# Side-chain swaps in a minibinder against UPF0102 protein DCQ77_04655

The surface this binder covers on DCQ77_04655, a UPF0102 protein from Pseudomonadota, is mostly one face of a helix plus a neighboring loop. The helix offers basic side chains at one end and alanines and glutamines further along, while the loop adds an arginine and a phenylalanine.

Target sequence: MLTAGQHAEQRAAEYLLARGLKLVEKNYHCRFGEIDLILRDGATLVFVEVRSRASNQFGGAAASIDARKQHKLIATAQHYLAQLPRTPPCRFDALLFHGEQIEWLQNAFGA

Starting 80-residue minibinder: NPEKRRVIRLLKEVVAGVKAMPPSDQRDKIITLVEELIALPEVHSPDDGPDFEGNMEMGREVIAAFQAGDIDEVFRVLMA

The predicted pose of the binder on its target:
């Protein structure tokens, strides 16, 4: 039985797989933090944050709340990359859920 | 928080010291990860957050290993 968060992550993975990405890992954890999904888009490694947009937190919450999370995601991604024999090109994406609606933000930060 | 400021200062000295070493993949990874540790908002925030003590302990371990001259241990701590 999946929790609500695991259900959202599964939906995000299915959404991205349907769009041609390949799943590498789910729920990566280290001393720096965690990453919801890691996928490949061709040769590019894609780190994905899965988020729910609260209906009463319009726009600004999605844009501003992630400074702390962004730093932790970057640190965690660097930890993951340090284990690889070669550093691939990479990017950070976000999938935003509003009920059944999904918004995929490619290159959400760290351009 | 005087201990937070001390740990941050010493971590910056670790970065400077490691940057002075000959280039290598390990050197570059250490620099990257220590800079990410310094940049974590829990380290700089007046609100310490739930990860603060773990981040401070990692920092102290890194500093101790660097001061002992054990660069392999610095990397091991960061990768633990």
């Amino acid at each position: 039985m999946l929790t609500a968060g695991q259900h959202a992550e599964q939906r995000a993975a299915e959404y991205l797989l349907a769009r041609g990405l390949k799943l590498v890992e789910k729920n990566y954890h280290c001393r720096f933090g965690e990453i919801d999904l890691i996928l490949r888009d061709g040769a590019t490694l894609v780190f994905v944050e899965v988020r729910s947009r609260a209906s009463n937190q319009f726009g600004g919450a999605a844009a501003s709340i992630d400074a702390r999370k962004q730093h932790k995601l970057i640190a965690t991604a660097q930890h993951y990359l340090a284990q690889l024999p070669r550093t691939p090109p990479c990017r950070f994406d976000a999938l935003l859920f509003h009920g059944e609606q999904i918004e995929w933000l490619q290159n959400a930060f760290g351009a | 928080n005087p201990e937070k400021r001390r740990v941050i200062r010493l971590l910056k000295e670790v970065v400077a010291g490691v940057k002075a070493m000959p280039p290598s993949d390990q050197r570059d990874k250490i620099i990257t990860l220590v800079e990410e540790l310094i940049a974590l908002p829990e380290v700089h925030s007046p609100d310490d957050g739930p990860d603060f003590e773990g981040n401070m302990e990692m920092g102290r371990e890194v500093i101790a290993a660097f001061q002992a001259g054990d660069i392999d241990e610095v990397f091991r701590v960061l990768m633990a």

All structures and binding effects here are model predictions, so experiments might show something different.

## Trial 1: L33M

The binder's Leu33, on helix 2, rests against target Phe32, Gln78 and His79. For L33M, predicted binding is lower. Methionine keeps Phe32 and reaches target Ala82 but loses the other two, and the salt bridge from binder Glu42 to target Lys72 goes. Leucine's shape probably fits better, and it stays.

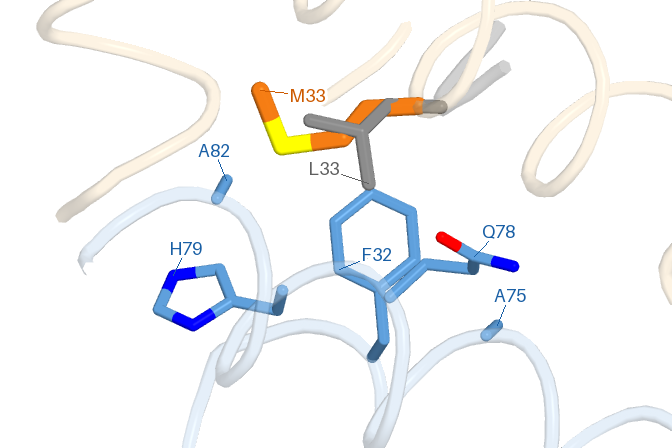
L33M, with the old side chain in gray, the new in orange, and target residues including Phe32 and His79 in blue. In every panel, a dashed line is a polar contact in that particular model; the discussion ignores those that don't recur across predictions.

## Trial 2: E36D

Binder Glu36, a turn further along, lies against target Ala75 and Gln78. Modeling suggests that, upon E36D, the binder retains its affinity. The shorter side chain keeps its charge and touches only Ala75, so the Gln78 contact seems dispensable. The swap is not kept.

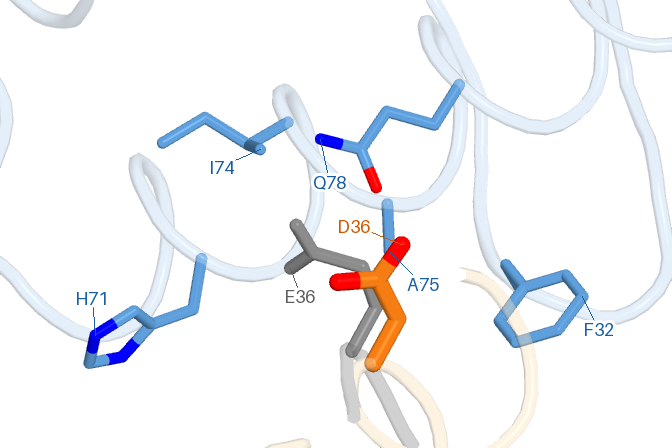
E36D beside target Ala75 and Gln78.

## Trial 3: L33V

This swap shortens binder Leu33, which contacts target Phe32, Gln78 and His79. If L33V is introduced, the predicted verdict is severe impairment. No reliable bound structure emerges. Valine's shorter reach and weaker helix preference may both matter, and leucine stays.

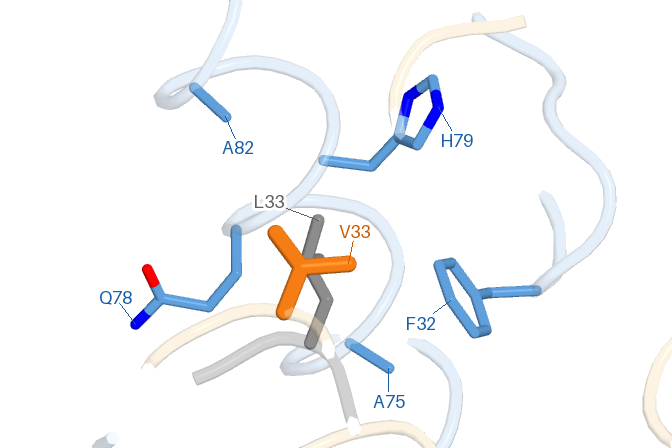
L33V with target Phe32, Gln78 and His79.

## Trial 4: M79Y

Binder Met79, on helix 4, touches target His79, Ala82 and Gln83, and its backbone hydrogen-bonds to that histidine. Incorporating M79Y is expected to reduce affinity sharply. The binder cannot be placed with confidence, perhaps because a rigid ring cannot settle where flexible methionine does. Met79 stays.

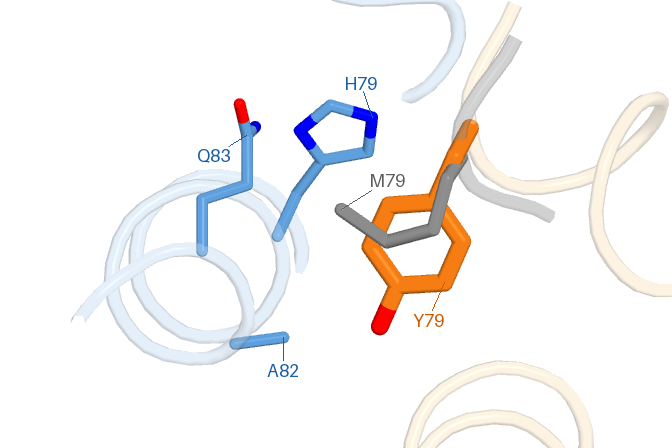
M79Y with target His79, Ala82 and Gln83.

## Trial 5: A39P

Binder Ala39, on helix 2, only grazes target His71. Versus the running best, the A39P variant is predicted to be an equally good binder. Proline makes no lasting contact. Binder Leu40 and Pro41 lose contacts while Glu36 and Asp51 gain some, which may even out. Alanine is retained.

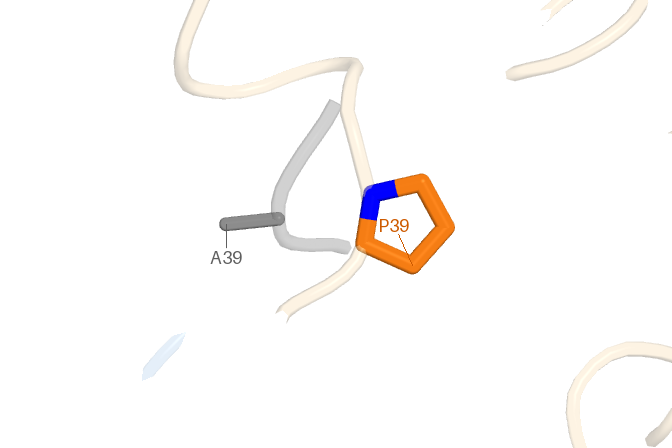
A39P, with no target residue near enough to draw.

## Trial 6: L33Y, P41I and L78D

Binder Leu33 meets target Phe32, Gln78 and His79, binder Pro41 meets target Arg68 and His71, and binder Leu78 brushes target Phe32 and His79. With these swaps, the modeled binder ends up binding far worse, and all are dropped. There is no dependable complex to inspect. Crowding by tyrosine or a charge replacing leucine could be responsible, but neither is isolated.

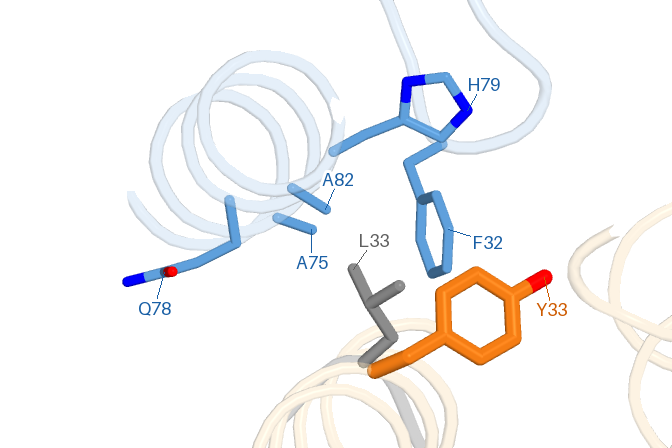
L33Y, overlaid on the earlier design's pose, with target Phe32, Gln78 and His79.

## Trial 7: E36Q

Binder Glu36, against target Ala75 and Gln78, becomes a neutral amide of similar size. For E36Q, predicted binding is higher, making this the running best. Glutamine keeps both contacts, although binder Glu42 loses its salt bridge to target Lys72. The contacts don't explain the gain, but a neutral group may cost less to shield from water beside an alanine.

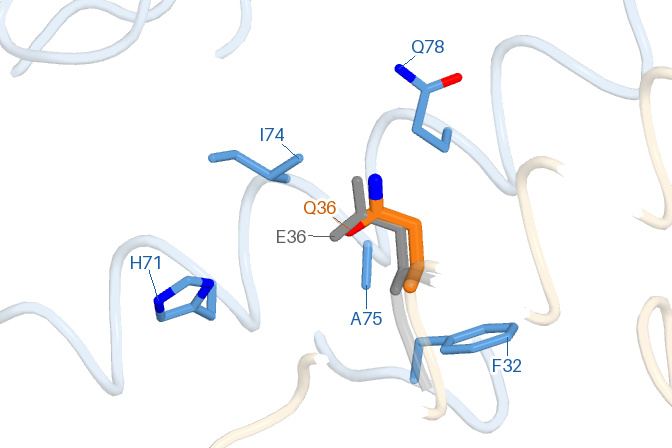
E36Q beside target Ala75 and Gln78.

## Trial 8: N55F

Binder Asn55, on helix 3, scarcely reaches target Arg31. Modeling suggests that affinity holds steady upon N55F. The ring finds no consistent partner. Binder Pro41 and Glu42 pick up target Lys72 while binder Leu40 loses target His71 and Lys72, apparently an even trade. The running best is unchanged.

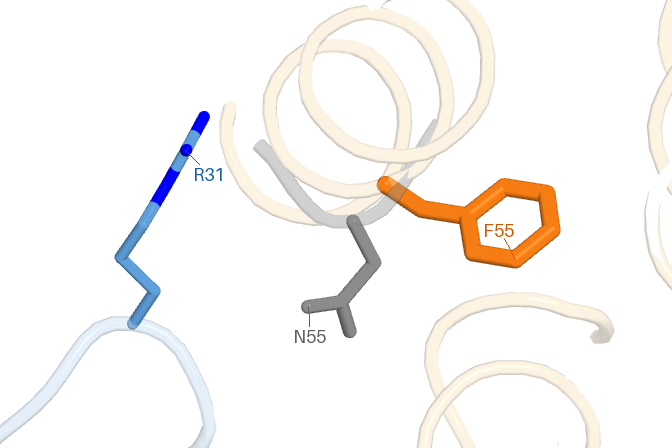
N55F near target Arg31.

## Trial 9: K29W, Q36Y and M58Q

Binder Lys29 touches target Ala82 and hydrogen-bonds to its backbone, binder Gln36 covers target Ala75 and Gln78, and binder Met58 lies on target Arg31 and Phe32. If all three swaps are introduced, the computed verdict is major impairment, and none is kept. No convincing binding mode appears. Added bulk on helix 2 or lost nonpolar packing could each contribute.

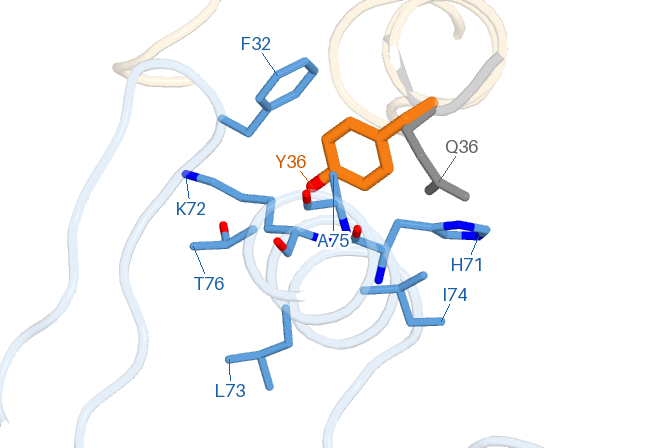
Q36Y, overlaid on the earlier design's pose, with target Phe32, His71 and Ala75.

## Trial 10: A39R

Binder Ala39 has only glancing contact with target His71. Incorporating A39R is predicted to boost affinity, and the swap joins the running best. Arginine lies against His71 and hydrogen-bonds to it, so the gain plausibly comes from spanning a gap that alanine cannot.

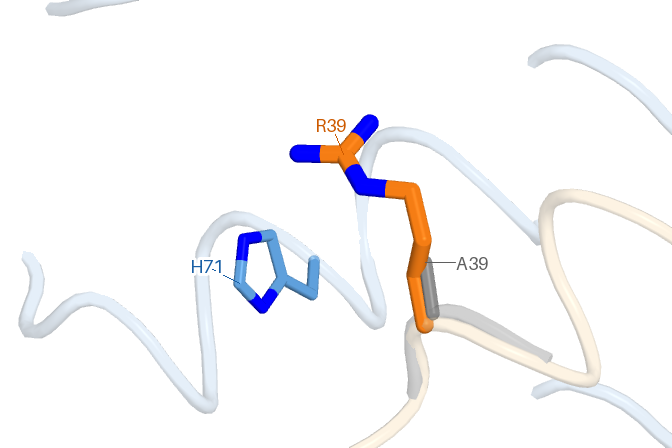
A39R beside target His71.

## Trial 11: E57W

Binder Glu57, on helix 3, skims target Arg31. Versus the running best, the E57W variant is predicted to be the weaker binder and is dropped. Tryptophan also just skims Arg31, so it may give up a loose charge attraction without adding useful packing.

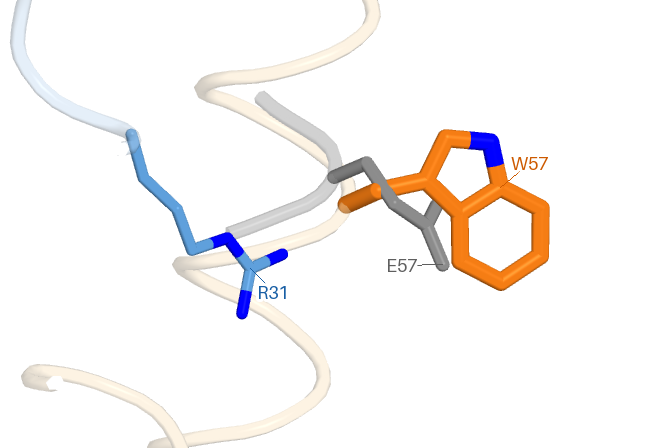
E57W near target Arg31.

## Trial 12: T32I, P41L and N55F

Binder Thr32 touches target Gln78, binder Pro41 now has no stable contact, and binder Asn55 grazes target Arg31. With this trio, the modeled binder ends up binding better, and all three carry forward.

Ile32 keeps the Gln78 contact, Leu41 finds no steady partner, and Phe55 settles against target Phe32 and Lys72. That new packing is a tempting explanation, but N55F alone makes no clear difference on the trial 8 background, so no single swap can take the credit.

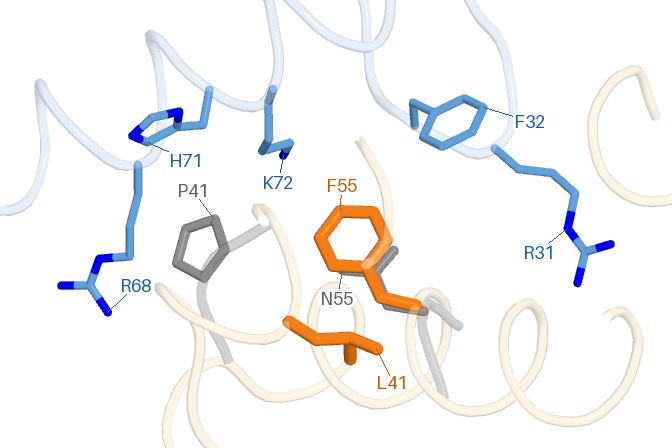
N55F and P41L with target Arg31, Phe32, Arg68, His71 and Lys72.

## Trial 13: H44L

His44, in a binder loop, leans on target Arg68 and Lys72. For H44L, predicted binding is steady. Leucine keeps only Arg68, suggesting that this position's Lys72 contact adds little. Histidine stays.

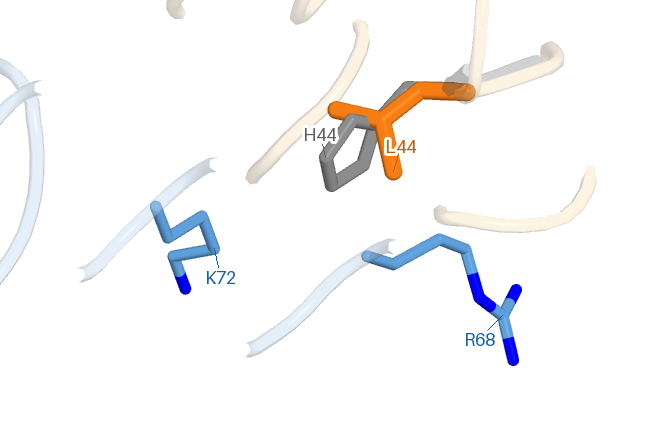
H44L with target Arg68 and Lys72.

## Trial 14: Q36A

Binder Gln36 contacts target Ala75 and Gln78. Modeling suggests that the binder keeps its affinity upon Q36A. Alanine touches only Ala75. Taken with E36D and E36Q, this implies that shedding the negative charge matters more here than length. Glutamine stays.

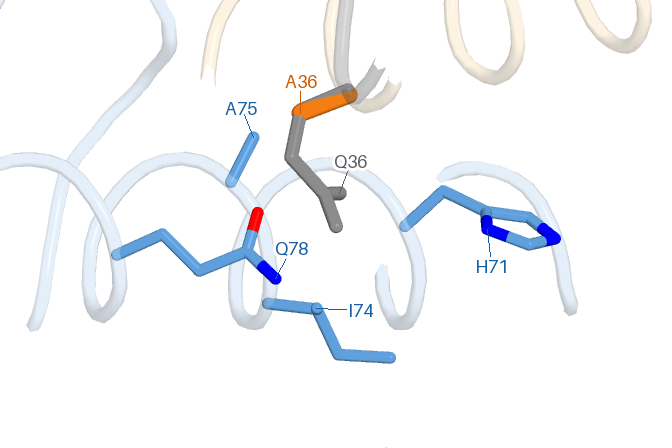
Q36A beside target Ala75 and Gln78.

## Trial 15: Q36I, D51E and E61W

Binder Gln36 sits on target Ala75 and Gln78, while Asp51 and Glu61 on binder helix 3 form salt bridges with target Lys72 and Arg31, respectively. If these swaps are introduced, the predicted verdict is impairment, and none is kept.

Ile36 and Glu51 preserve their positions' partners, but Trp61 has no lasting contact. The missing Arg31 bridge is a reasonable suspect, though contacts also shift elsewhere, with binder Leu33 losing target His79.

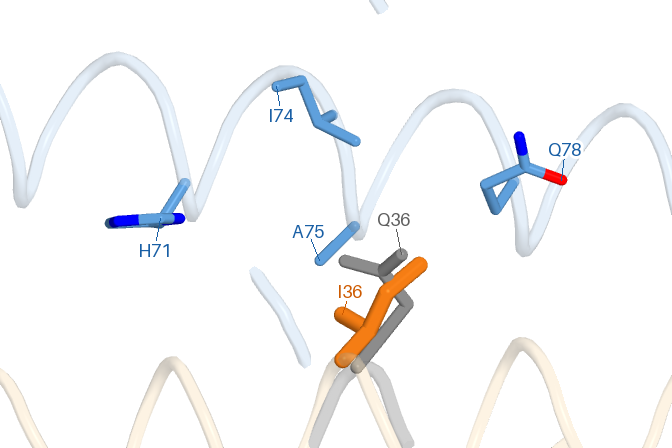
Q36I beside target Ala75 and Gln78.

## Trial 16: M58Y

Binder Met58, on helix 3, rests on target Arg31 and Phe32. Incorporating M58Y is not expected to alter affinity much. Tyrosine covers the same pair, while binder helix 4 loses two backbone hydrogen bonds to the target and gains another. The site seems to accept either large side chain, and methionine stays.

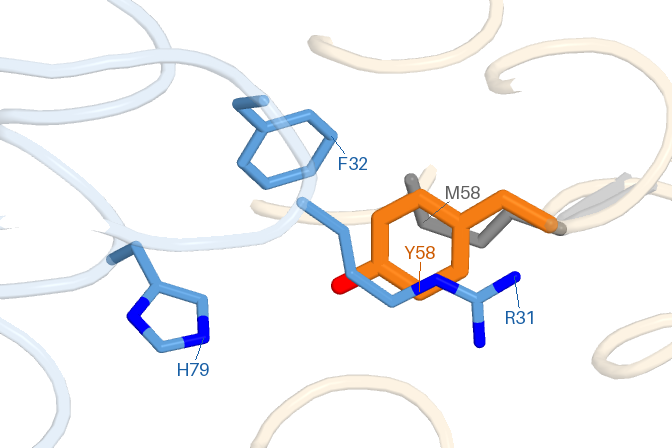
M58Y with target Arg31, Phe32 and His79.

## Trial 17: H44W, F55Q and E61Y

Binder His44 touches target Arg68 and Lys72, binder Phe55 touches target Phe32 and Lys72, and binder Glu61 pairs with target Arg31. Versus the running best, this variant is computed to be the weaker binder and is dropped. Trp44 keeps only Arg68, Gln55 merely brushes Phe32, and Tyr61 has no steady partner. Lost packing and the lost salt bridge may both count.

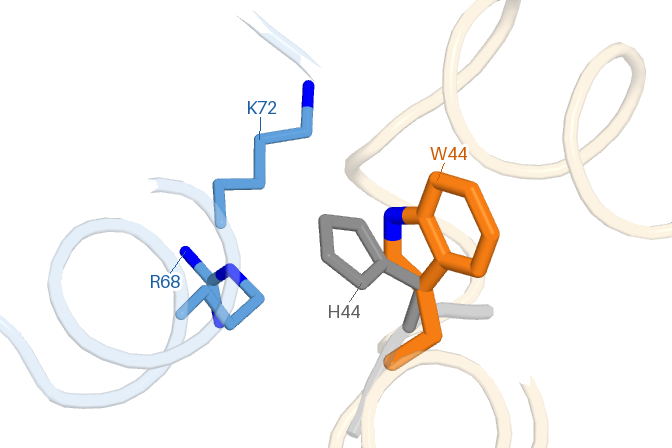
H44W with target Arg68 and Lys72.

## The overall best design

The best design comes from trial 12 and carries T32I, E36Q, A39R, P41L and N55F. It is predicted to bind far better than the start, with a confidently modeled interface.

Final sequence: NPEKRRVIRLLKEVVAGVKAMPPSDQRDKIIILVEQLIRLLEVHSPDDGPDFEGFMEMGREVIAAFQAGDIDEVFRVLMA

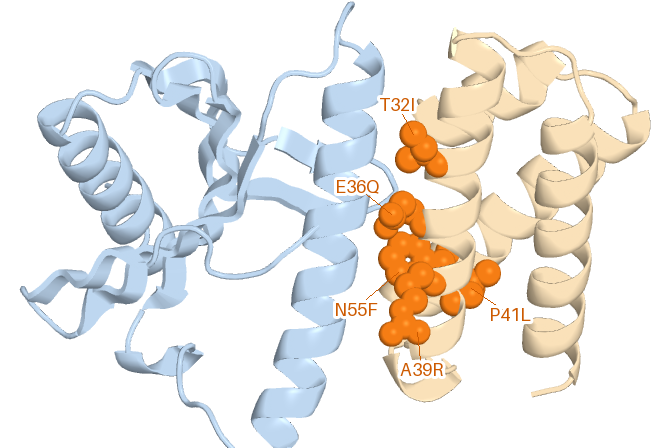
The final complex, with the target pale blue, the binder pale orange and the side chains that differ from the start as orange spheres.

## What this target wants from a binder

Along binder helix 2, the predictions favor leucine at 33 against target Phe32, Gln78 and His79, a neutral residue such as glutamine or alanine at 36 over target Ala75, and arginine at 39 reaching target His71.

They also favor nonpolar packing around target Phe32, supplied by binder Leu40, Phe55 and methionine or tyrosine at 58, although Phe55's gain appears only together with Ile32 and Leu41. Binder Asp48, Asp51 and Glu61 pair with target Arg68, Lys72 and Arg31, respectively, and look worth keeping acidic, though none is tested alone. At the other end of the target helix, flexible methionine suits binder position 79.

The predictions argue against methionine or valine at binder position 33, tyrosine at 79 and tryptophan at 57. Aromatic residues at 61 also look unfavorable, but that evidence comes only from combined swaps.